# Side-chain changes at the interface between a helical minibinder and a PhnB-like protein

The target was a bacterial PhnB-like domain-containing protein: MSLSTTTHLNFPGTAREALTYYQSVFGGDVQITTYGELGMPPEAPDAGKVVFARLESDNGFRVMAYDIPGRDEPFTGTAGRQNGMTTTDQPFFLSVRAESLDEATEYWDRLSDGATIVEPLAASAWSAGFGMLTDRFGVTWSIDVATS

The starting binder was a minibinder of 64 residues: DSEEEKYFRSMLEYFKRMIKRLLRMIKRAEGKGDEKMKEYLEKQLQKAEQKWAQFAIDYLIANQ

Predicted structure:
């Protein structure tokens, strides 16, 4: 491969909790580095926060994340569905495609804990399952079932 | 890679010293009740931490 991409999520101090949660959903290995581990003085307000984290799983799920120094407020913004169209004030959401409805349902059930449901996971004219949610960390996901 | 890592570590030490100095100055302003100076120094601290984050993230991503 000559090109790859990885989403880098920004959090207000919750990156460790978020990636640990995503690990419980998708599996994989989490690596976390804090500001303090790189030598930031322990008395600094953000020393315990995450400067860089990575989650990689064998199934191809990959994210990176960090905590923005000095930020404690959650990101605002909502995603919705209207007439089969996604509406949001964010220029992105993450999309996960499972090979089967059973697999999609497993991810959905785990990821929906504490989430706001944007579109419940259900069959449509073009997929055995599609759903959309904003998780408890403010990250919006769609989950669908591959058509092949 | 050894030279790149030495540079990385030297820059982290530079940022560490800057942050330590800012923290001491904030504590002194707080003890004097100088709220305007404290607010100024806290903004400078946030800027230093943001530069730390950008510098560290660039290196860590490049070496993953």
């Amino acid at each position: 491969m000559s090109l790859s991409t990885t989403t880098h999520l920004n959090f207000p101090g919750t990156a460790r909790e978020a990636l640990t949660y995503y690990q419980s959903v998708f599996g994989g290995d989490v690596q976390i580095t804090t500001y303090g581990e790189l030598g930031m003085p322990p008395e600094a307000p953000d020393a315990g926060k995450v400067v860089f984290a990575r989650l990689e799983s064998d199934n191809g799920f990959r994210v990176m994340a960090y905590d923005i120094p000095g930020r404690d407020e959650p990101f605002t913004g909502t995603a919705g569905r209207q007439n089969g169209m996604t509406t949001t004030d964010q220029p992105f959401f993450l999309s996960v495609r499972a090979e089967s409805l059973d697999e999609a349902t497993e991810y959905w059930d785990r990821l929906s804990d504490g989430a706001t449901i944007v579109e419940p996971l259900a069959a449509s004219a073009w997929s055995a399952g599609f759903g959309m949610l904003t998780d408890r960390f403010g990250v919006t996901w769609s989950i669908d079932v591959a058509t092949s | 890679d050894s030279e790149e890592e030495k540079y990385f570590r030297s820059m982290l030490e530079y940022f560490k010293r800057m942050i330590k100095r800012l923290l001491r100055m904030i504590k002194r302003a707080e003890g004097k009740g100088d709220e305007k100076m404290k607010e100024y120094l806290e903004k400078q601290l946030q800027k230093a931490e943001q530069k730390w984050a950008q510098f560290a993230i660039d290196y860590l991503i490049a070496n993953q």

The site centred on the target segment from Y35 to D46, where the helical residues Y35 and L38 led into a loop containing G39, M40, P41, E43, A44, P45 and D46. Beside it lay strand residues, including H8, T33, V51, F52, R54 and Y66, and another loop carrying P69 and G70. In the starting complex, helix 1 of the binder lay along the target from L38 to A44. Helix 2 touched the same segment and extended over P69 and the strands, where the binder's terminal Q64 formed a hydrogen bond to target R54.

All complexes described here were computational models, and the binding outcomes were predicted from them rather than measured. Each design was made from, and compared with, the best sequence up to that point, called the parent sequence.

## Contacts with the two target loops and the adjoining helix

The first design changed L to A at position 23, in helix 1, and was a poorer predicted binder than the starting sequence. L23 had rested against target E43 and A44. Alanine retains only a methyl group and probably could not reach this part of the loop. The variant could not be placed reliably on the target, so this explanation rested on the contacts of the original leucine.

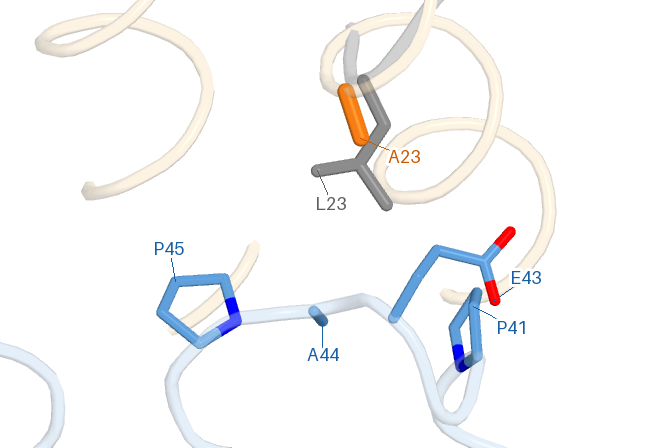
L to A at position 23, overlaid on the parent's pose near target P41, E43, A44 and P45, with the old side chain in gray, the new one in orange and target residues in blue. Only one of the repeated predictions is pictured each time, with dashes for its possible hydrogen bonds; some don't hold up in repeat predictions, and the text doesn't count them.

Changing Q to Y at position 50, in helix 2, left computed binding essentially unchanged. The tyrosine lay against target P69, as the glutamine had. Binder E49 gained a hydrogen bond to the backbone of target D46, while binder L12, I19 and L60 lost contact with target L38, M40 and F52, respectively. Aromatic rings often stack well on proline, but any gains here may have been cancelled by the losses. The change was not kept.

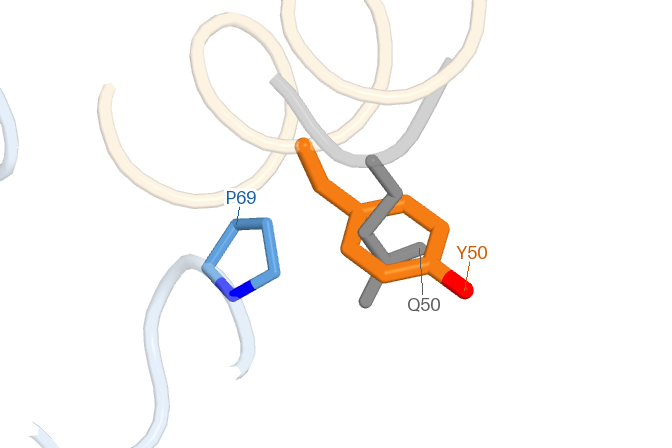
Q to Y at position 50, beside target P69.

With W to V at position 52, computed binding went down sharply. The tryptophan, in the middle of helix 2, had covered target Y35, L38, G39 and M40, a largely nonpolar patch where the helix gave way to the loop. No dependable binding arrangement was found for the variant. Valine is also hydrophobic, but it was probably too small to span this patch, and its branching near the backbone makes it a modest helix former.

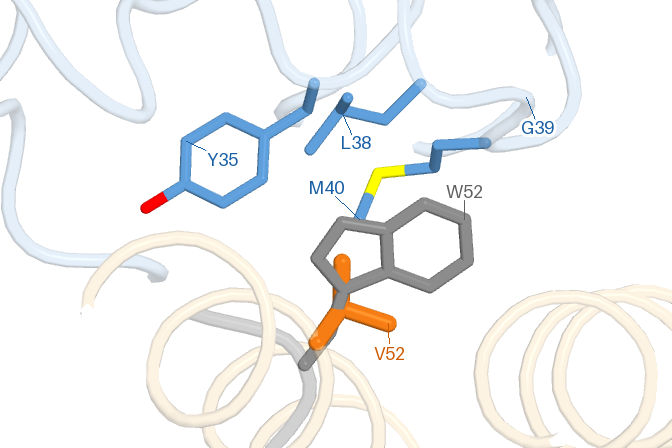
W to V at position 52, with target Y35, L38, G39 and M40.

The next design combined L to F at position 45 with A to K at position 56, and it was a much poorer predicted binder. In the parent, L45 had contacted target P45, while A56 only grazed target L38 and V51. The variant's position on the target was uncertain. Phenylalanine may have crowded the loop, or lysine may have brought a long, charged side chain into a tight nonpolar space, but the two effects could not be separated.

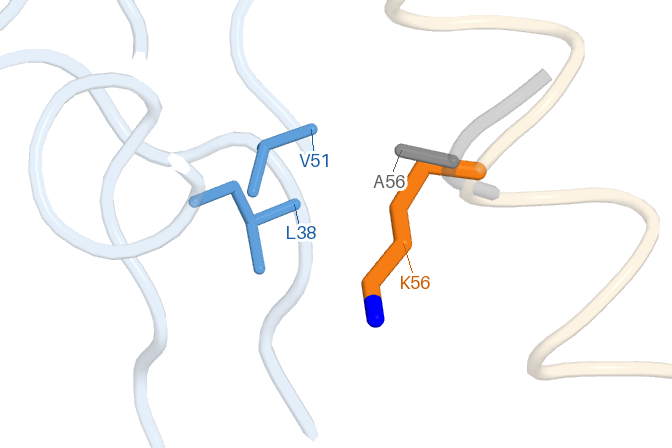
A to K at position 56, near target L38 and V51.

A change of L to S at position 23 lowered computed binding greatly. As with alanine, the side chain that had reached target E43 and A44 was shortened, and no reliable complex emerged. Serine is also polar and less favourable in a helix, which might explain why it fared worse than alanine. Together, the two designs suggested that this position needed some nonpolar bulk, even beside an acidic target residue.

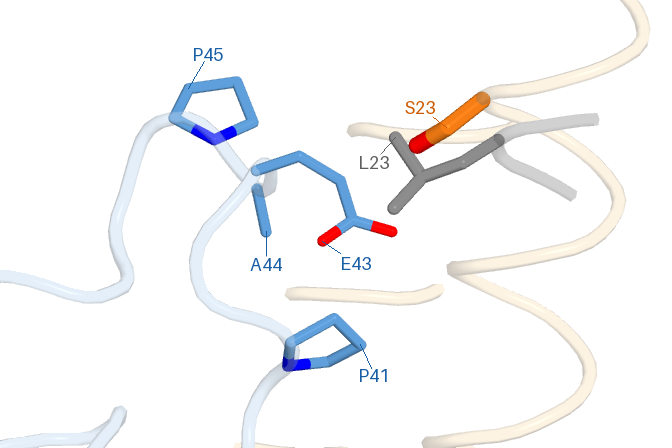
L to S at position 23, alongside target P41, E43, A44 and P45.

Changing A to L at position 53 produced a far poorer predicted binder. The alanine's methyl group had sat against target Y35 and P69, whereas the leucine variant had no well-defined placement. A plausible reading was that helix 2 approached the target too closely here to accommodate a larger side chain, even a hydrophobic one. The starting sequence remained the parent.

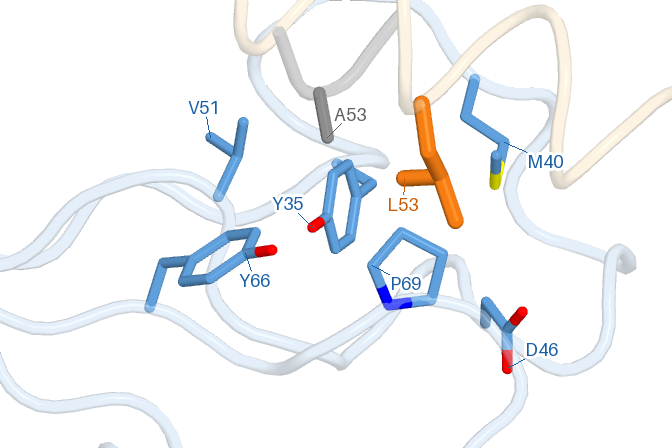
A to L at position 53, among target Y35, M40, D46, V51, Y66 and P69.

When Q was changed to L at position 46, computed binding went up. The glutamine, in helix 2, had only brushed target P69 and G70, but the leucine settled against P69. A proline ring offers a nonpolar surface and has no side-chain partner for an amide, so leucine was probably the better chemical match. This design became the parent sequence.

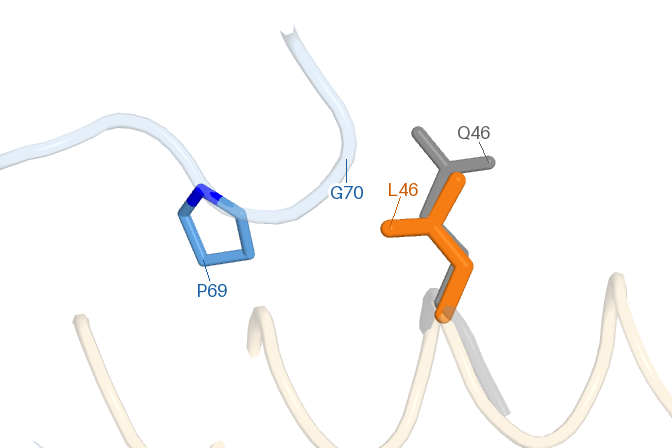
Q to L at position 46, next to target P69 and G70.

## The surface around target Y35 and L38

Two changes made together, W to F at position 52 and A to G at position 56, gave a better predicted binder. Binder F52 preserved the tryptophan's contacts with target Y35, L38, G39 and M40, and G56, like the alanine, made only marginal contact with target L38 and V51. The new contacts appeared farther along helix 2, where Y59 met target L38 and L60 met target T33 and L38. The smaller pair of residues may have allowed this end of the helix to lie closer to the target, although neither change was tested alone. Both were carried forward with L46.

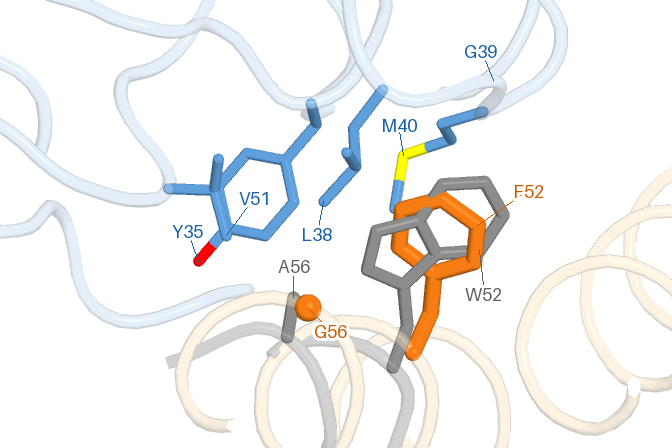
W to F at position 52 and A to G at position 56, with target Y35, L38, G39, M40 and V51.

Pairing A to E at position 53 with Y to F at position 59 sent computed binding steeply down. E53 still touched target Y35 and P69 and also reached M40 and D46, which put its negative charge close to that of D46. F59 did not maintain the tyrosine's contact with target L38. Elsewhere, binder L46 and Q50 lost target P69, and binder L12 lost target L38. In exchange, binder Q50 reached target G70, and binder E49 gained contact with target P45 and a hydrogen bond to the D46 backbone. Charge repulsion and crowding at position 53 were plausible causes, but the loss at position 59 could also have contributed.

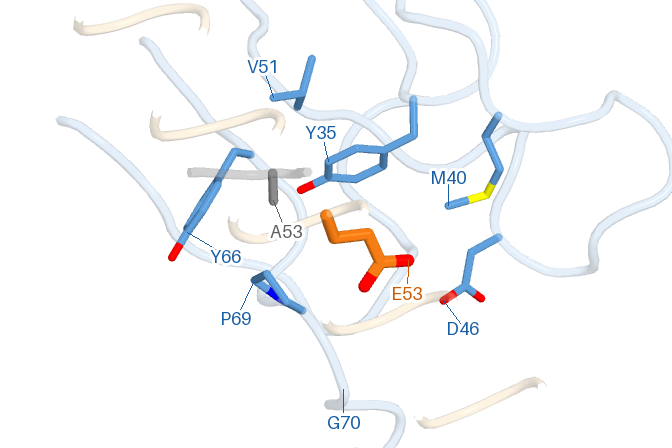
A to E at position 53, among target Y35, M40, D46, V51, Y66, P69 and G70.

The design carrying L to F at position 12 was a poorer predicted binder than its parent. Both side chains reached from helix 1 to target L38, so the contacts did not explain the difference. Leucine was retained.

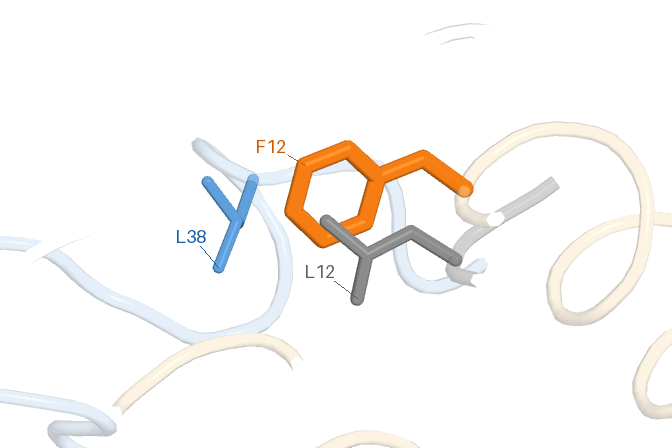
L to F at position 12, beside target L38.

After a change of F to L at position 52, computed binding fell by a wide margin. The binder's phenylalanine had spanned target Y35, L38, G39 and M40, and the leucine variant could not be positioned with confidence. Taken with the earlier valine design, this suggested that hydrophobicity alone was insufficient. The patch appeared to suit the broad, flat face of an aromatic ring, which tryptophan and phenylalanine both supplied.

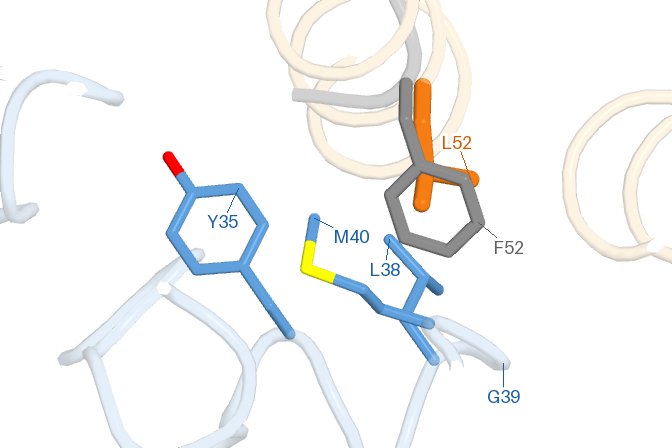
F to L at position 52, with target Y35, L38, G39 and M40.

## The target strands and the neighbouring loops

Changing L to M at position 60, near the end of helix 2, raised computed binding. Methionine contacted the same target residues as leucine, namely T33 and F52 on the strands and L38 on the helix. Its longer, unbranched and more flexible side chain may have fitted more closely among them. Binder E49 also gained a hydrogen bond to the backbone of target D46, though that bond had appeared before in designs that did not improve. M60 was incorporated into the parent sequence.

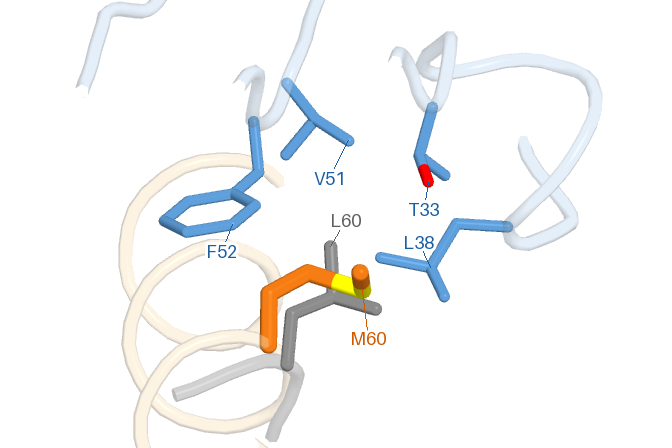
L to M at position 60, with target T33, L38, V51 and F52.

A design with A to K at position 53 was a much poorer predicted binder. Where alanine had fitted against target Y35 and P69, lysine yielded no trustworthy model of the complex. A positive charge might have been expected to suit the nearby target D46, yet lysine fared badly, as uncharged leucine had. Side-chain size was therefore a simpler explanation than charge.

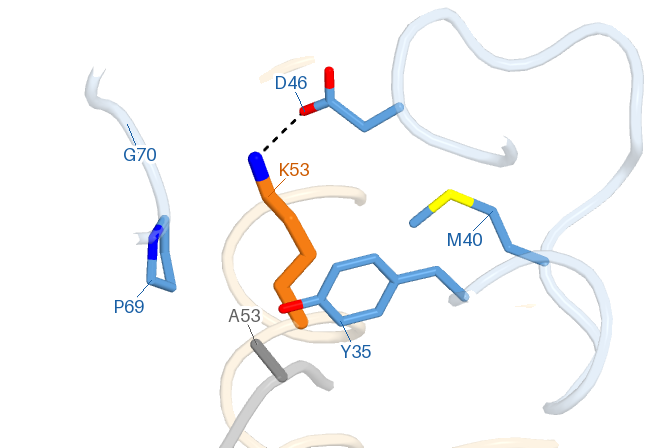
A to K at position 53, near target Y35, M40, D46, P69 and G70.

With I to Q at position 19, in helix 1, computed binding dropped substantially. Glutamine kept the isoleucine's contacts with target M40 and P41, and binder L23 gained a contact with P41, so no lost partner accounted for the result. The cause may instead have been chemical. An amide held against methionine and proline side chains gives up favourable interactions with water and receives little in return, whereas isoleucine benefits from being buried.

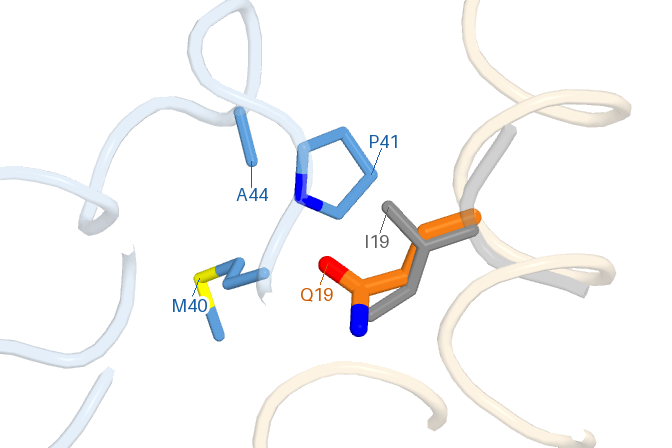
I to Q at position 19, beside target M40, P41 and A44.

The combination of F to Q at position 52 and A to Y at position 53 made a far poorer predicted binder. In the parent, these neighbours had together covered target Y35, L38, G39, M40 and P69, and the variant's binding arrangement remained unresolved. It both removed the ring at position 52 and enlarged position 53. Each kind of change had been unfavourable on its own, so either or both could have been responsible.

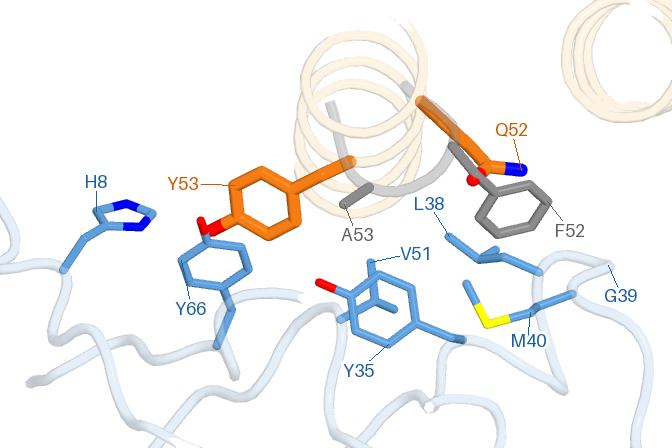
F to Q at position 52 and A to Y at position 53, with target H8, Y35, L38, G39, M40, V51 and Y66.

Another design joined I to Y at position 19 with Q to D at position 64, and its computed binding went down markedly. Y19 kept target P41 and reached A44 but no longer touched M40. Binder K16, L23 and L45 also lost their respective contacts with target P41, A44 and P45. At the binder's terminus, D64 stayed against target F52 and replaced the hydrogen bond to target R54 with a salt bridge, while binder F8 and I61 gained contacts with target L38 and H8, respectively. The bulky tyrosine may have disturbed packing along the loop by more than these gains could repay, although the separate effect of D64 was unknown.

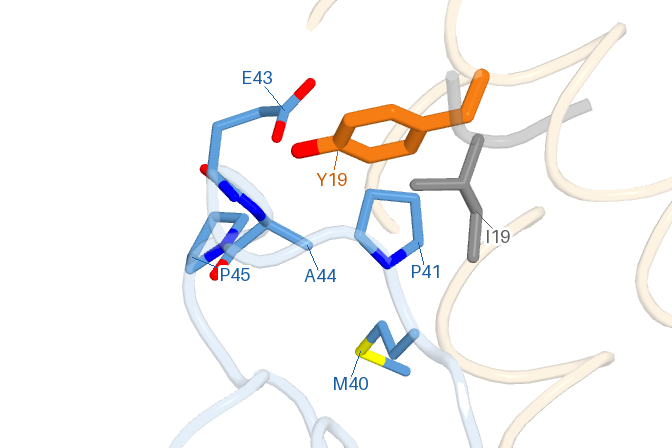
I to Y at position 19, alongside target M40, P41, E43, A44 and P45.

Changing Q to F at position 50 together with A to K at position 53 resulted in a much poorer predicted binder. F50 lay against target I68 and P69, where the parent's glutamine had scarcely reached P69. K53 touched target Y35 and Y66 but lacked the alanine's contact with P69, and binder L12 lost target L38. Since K53 alone had caused a large predicted loss in the same parent, it was the likely cause here, and the added packing at position 50 did not rescue it.

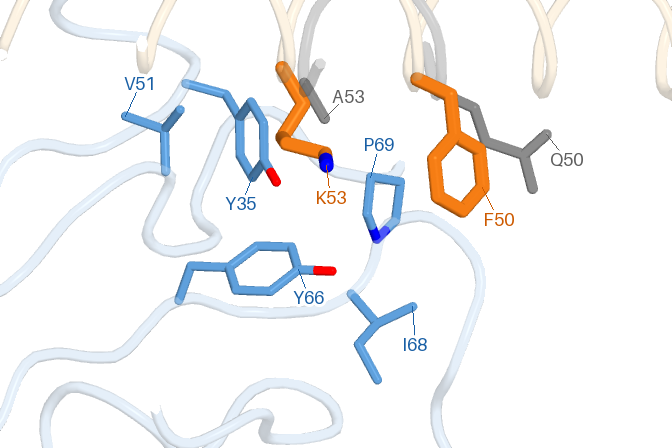
Q to F at position 50 and A to K at position 53, with target Y35, V51, Y66, I68 and P69.

## The interface as a whole

The best design was the one that introduced M60, and it was a far better predicted binder than the starting sequence. It carried Q to L at position 46, W to F at position 52, A to G at position 56 and L to M at position 60, all in helix 2, and its interface was modelled with confidence.

Its sequence was: DSEEEKYFRSMLEYFKRMIKRLLRMIKRAEGKGDEKMKEYLEKQLLKAEQKFAQFGIDYMIANQ

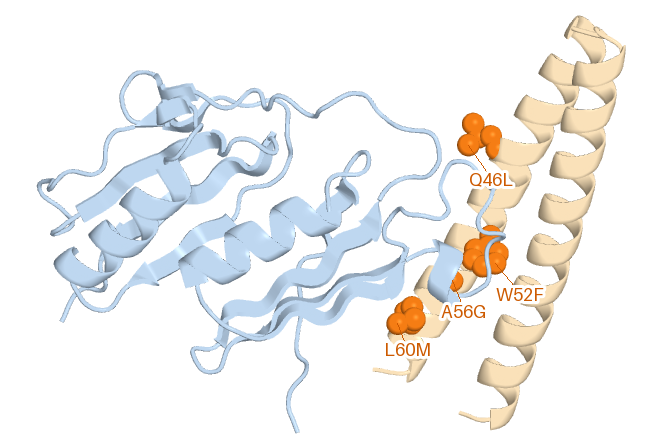
The whole final complex, with the target in pale blue, the binder in pale orange and the side chains that differ from the starting sequence as orange spheres.

The predictions favoured a mostly nonpolar binding face with carefully matched side-chain sizes. At its centre, they preferred an aromatic residue at binder position 52, over target Y35, L38, G39 and M40, and a small alanine at position 53, against target Y35 and P69. Phenylalanine at 52 with glycine at 56 was the best pairing tested. On either side, they favoured leucine at 46 against target P69 and methionine at 60 against target T33, L38 and F52. In helix 1, the preferred residues were aliphatic, with L12 on target L38, I19 on target M40 and P41, and L23 on target E43 and A44. Binder E49 and Q64 supplied hydrogen bonds to the target's D46 backbone and R54, although their individual importance was not established.

The predictions argued against enlarging binder position 53, removing the ring at 52, shortening 23, making 19 polar or placing phenylalanine at 12. Every design that introduced a charge was also a much poorer predicted binder, though most carried a second change. Added contacts alone did not ensure a gain, and computed binding appeared to rise when the binder's nonpolar surface fitted the space that the target offered.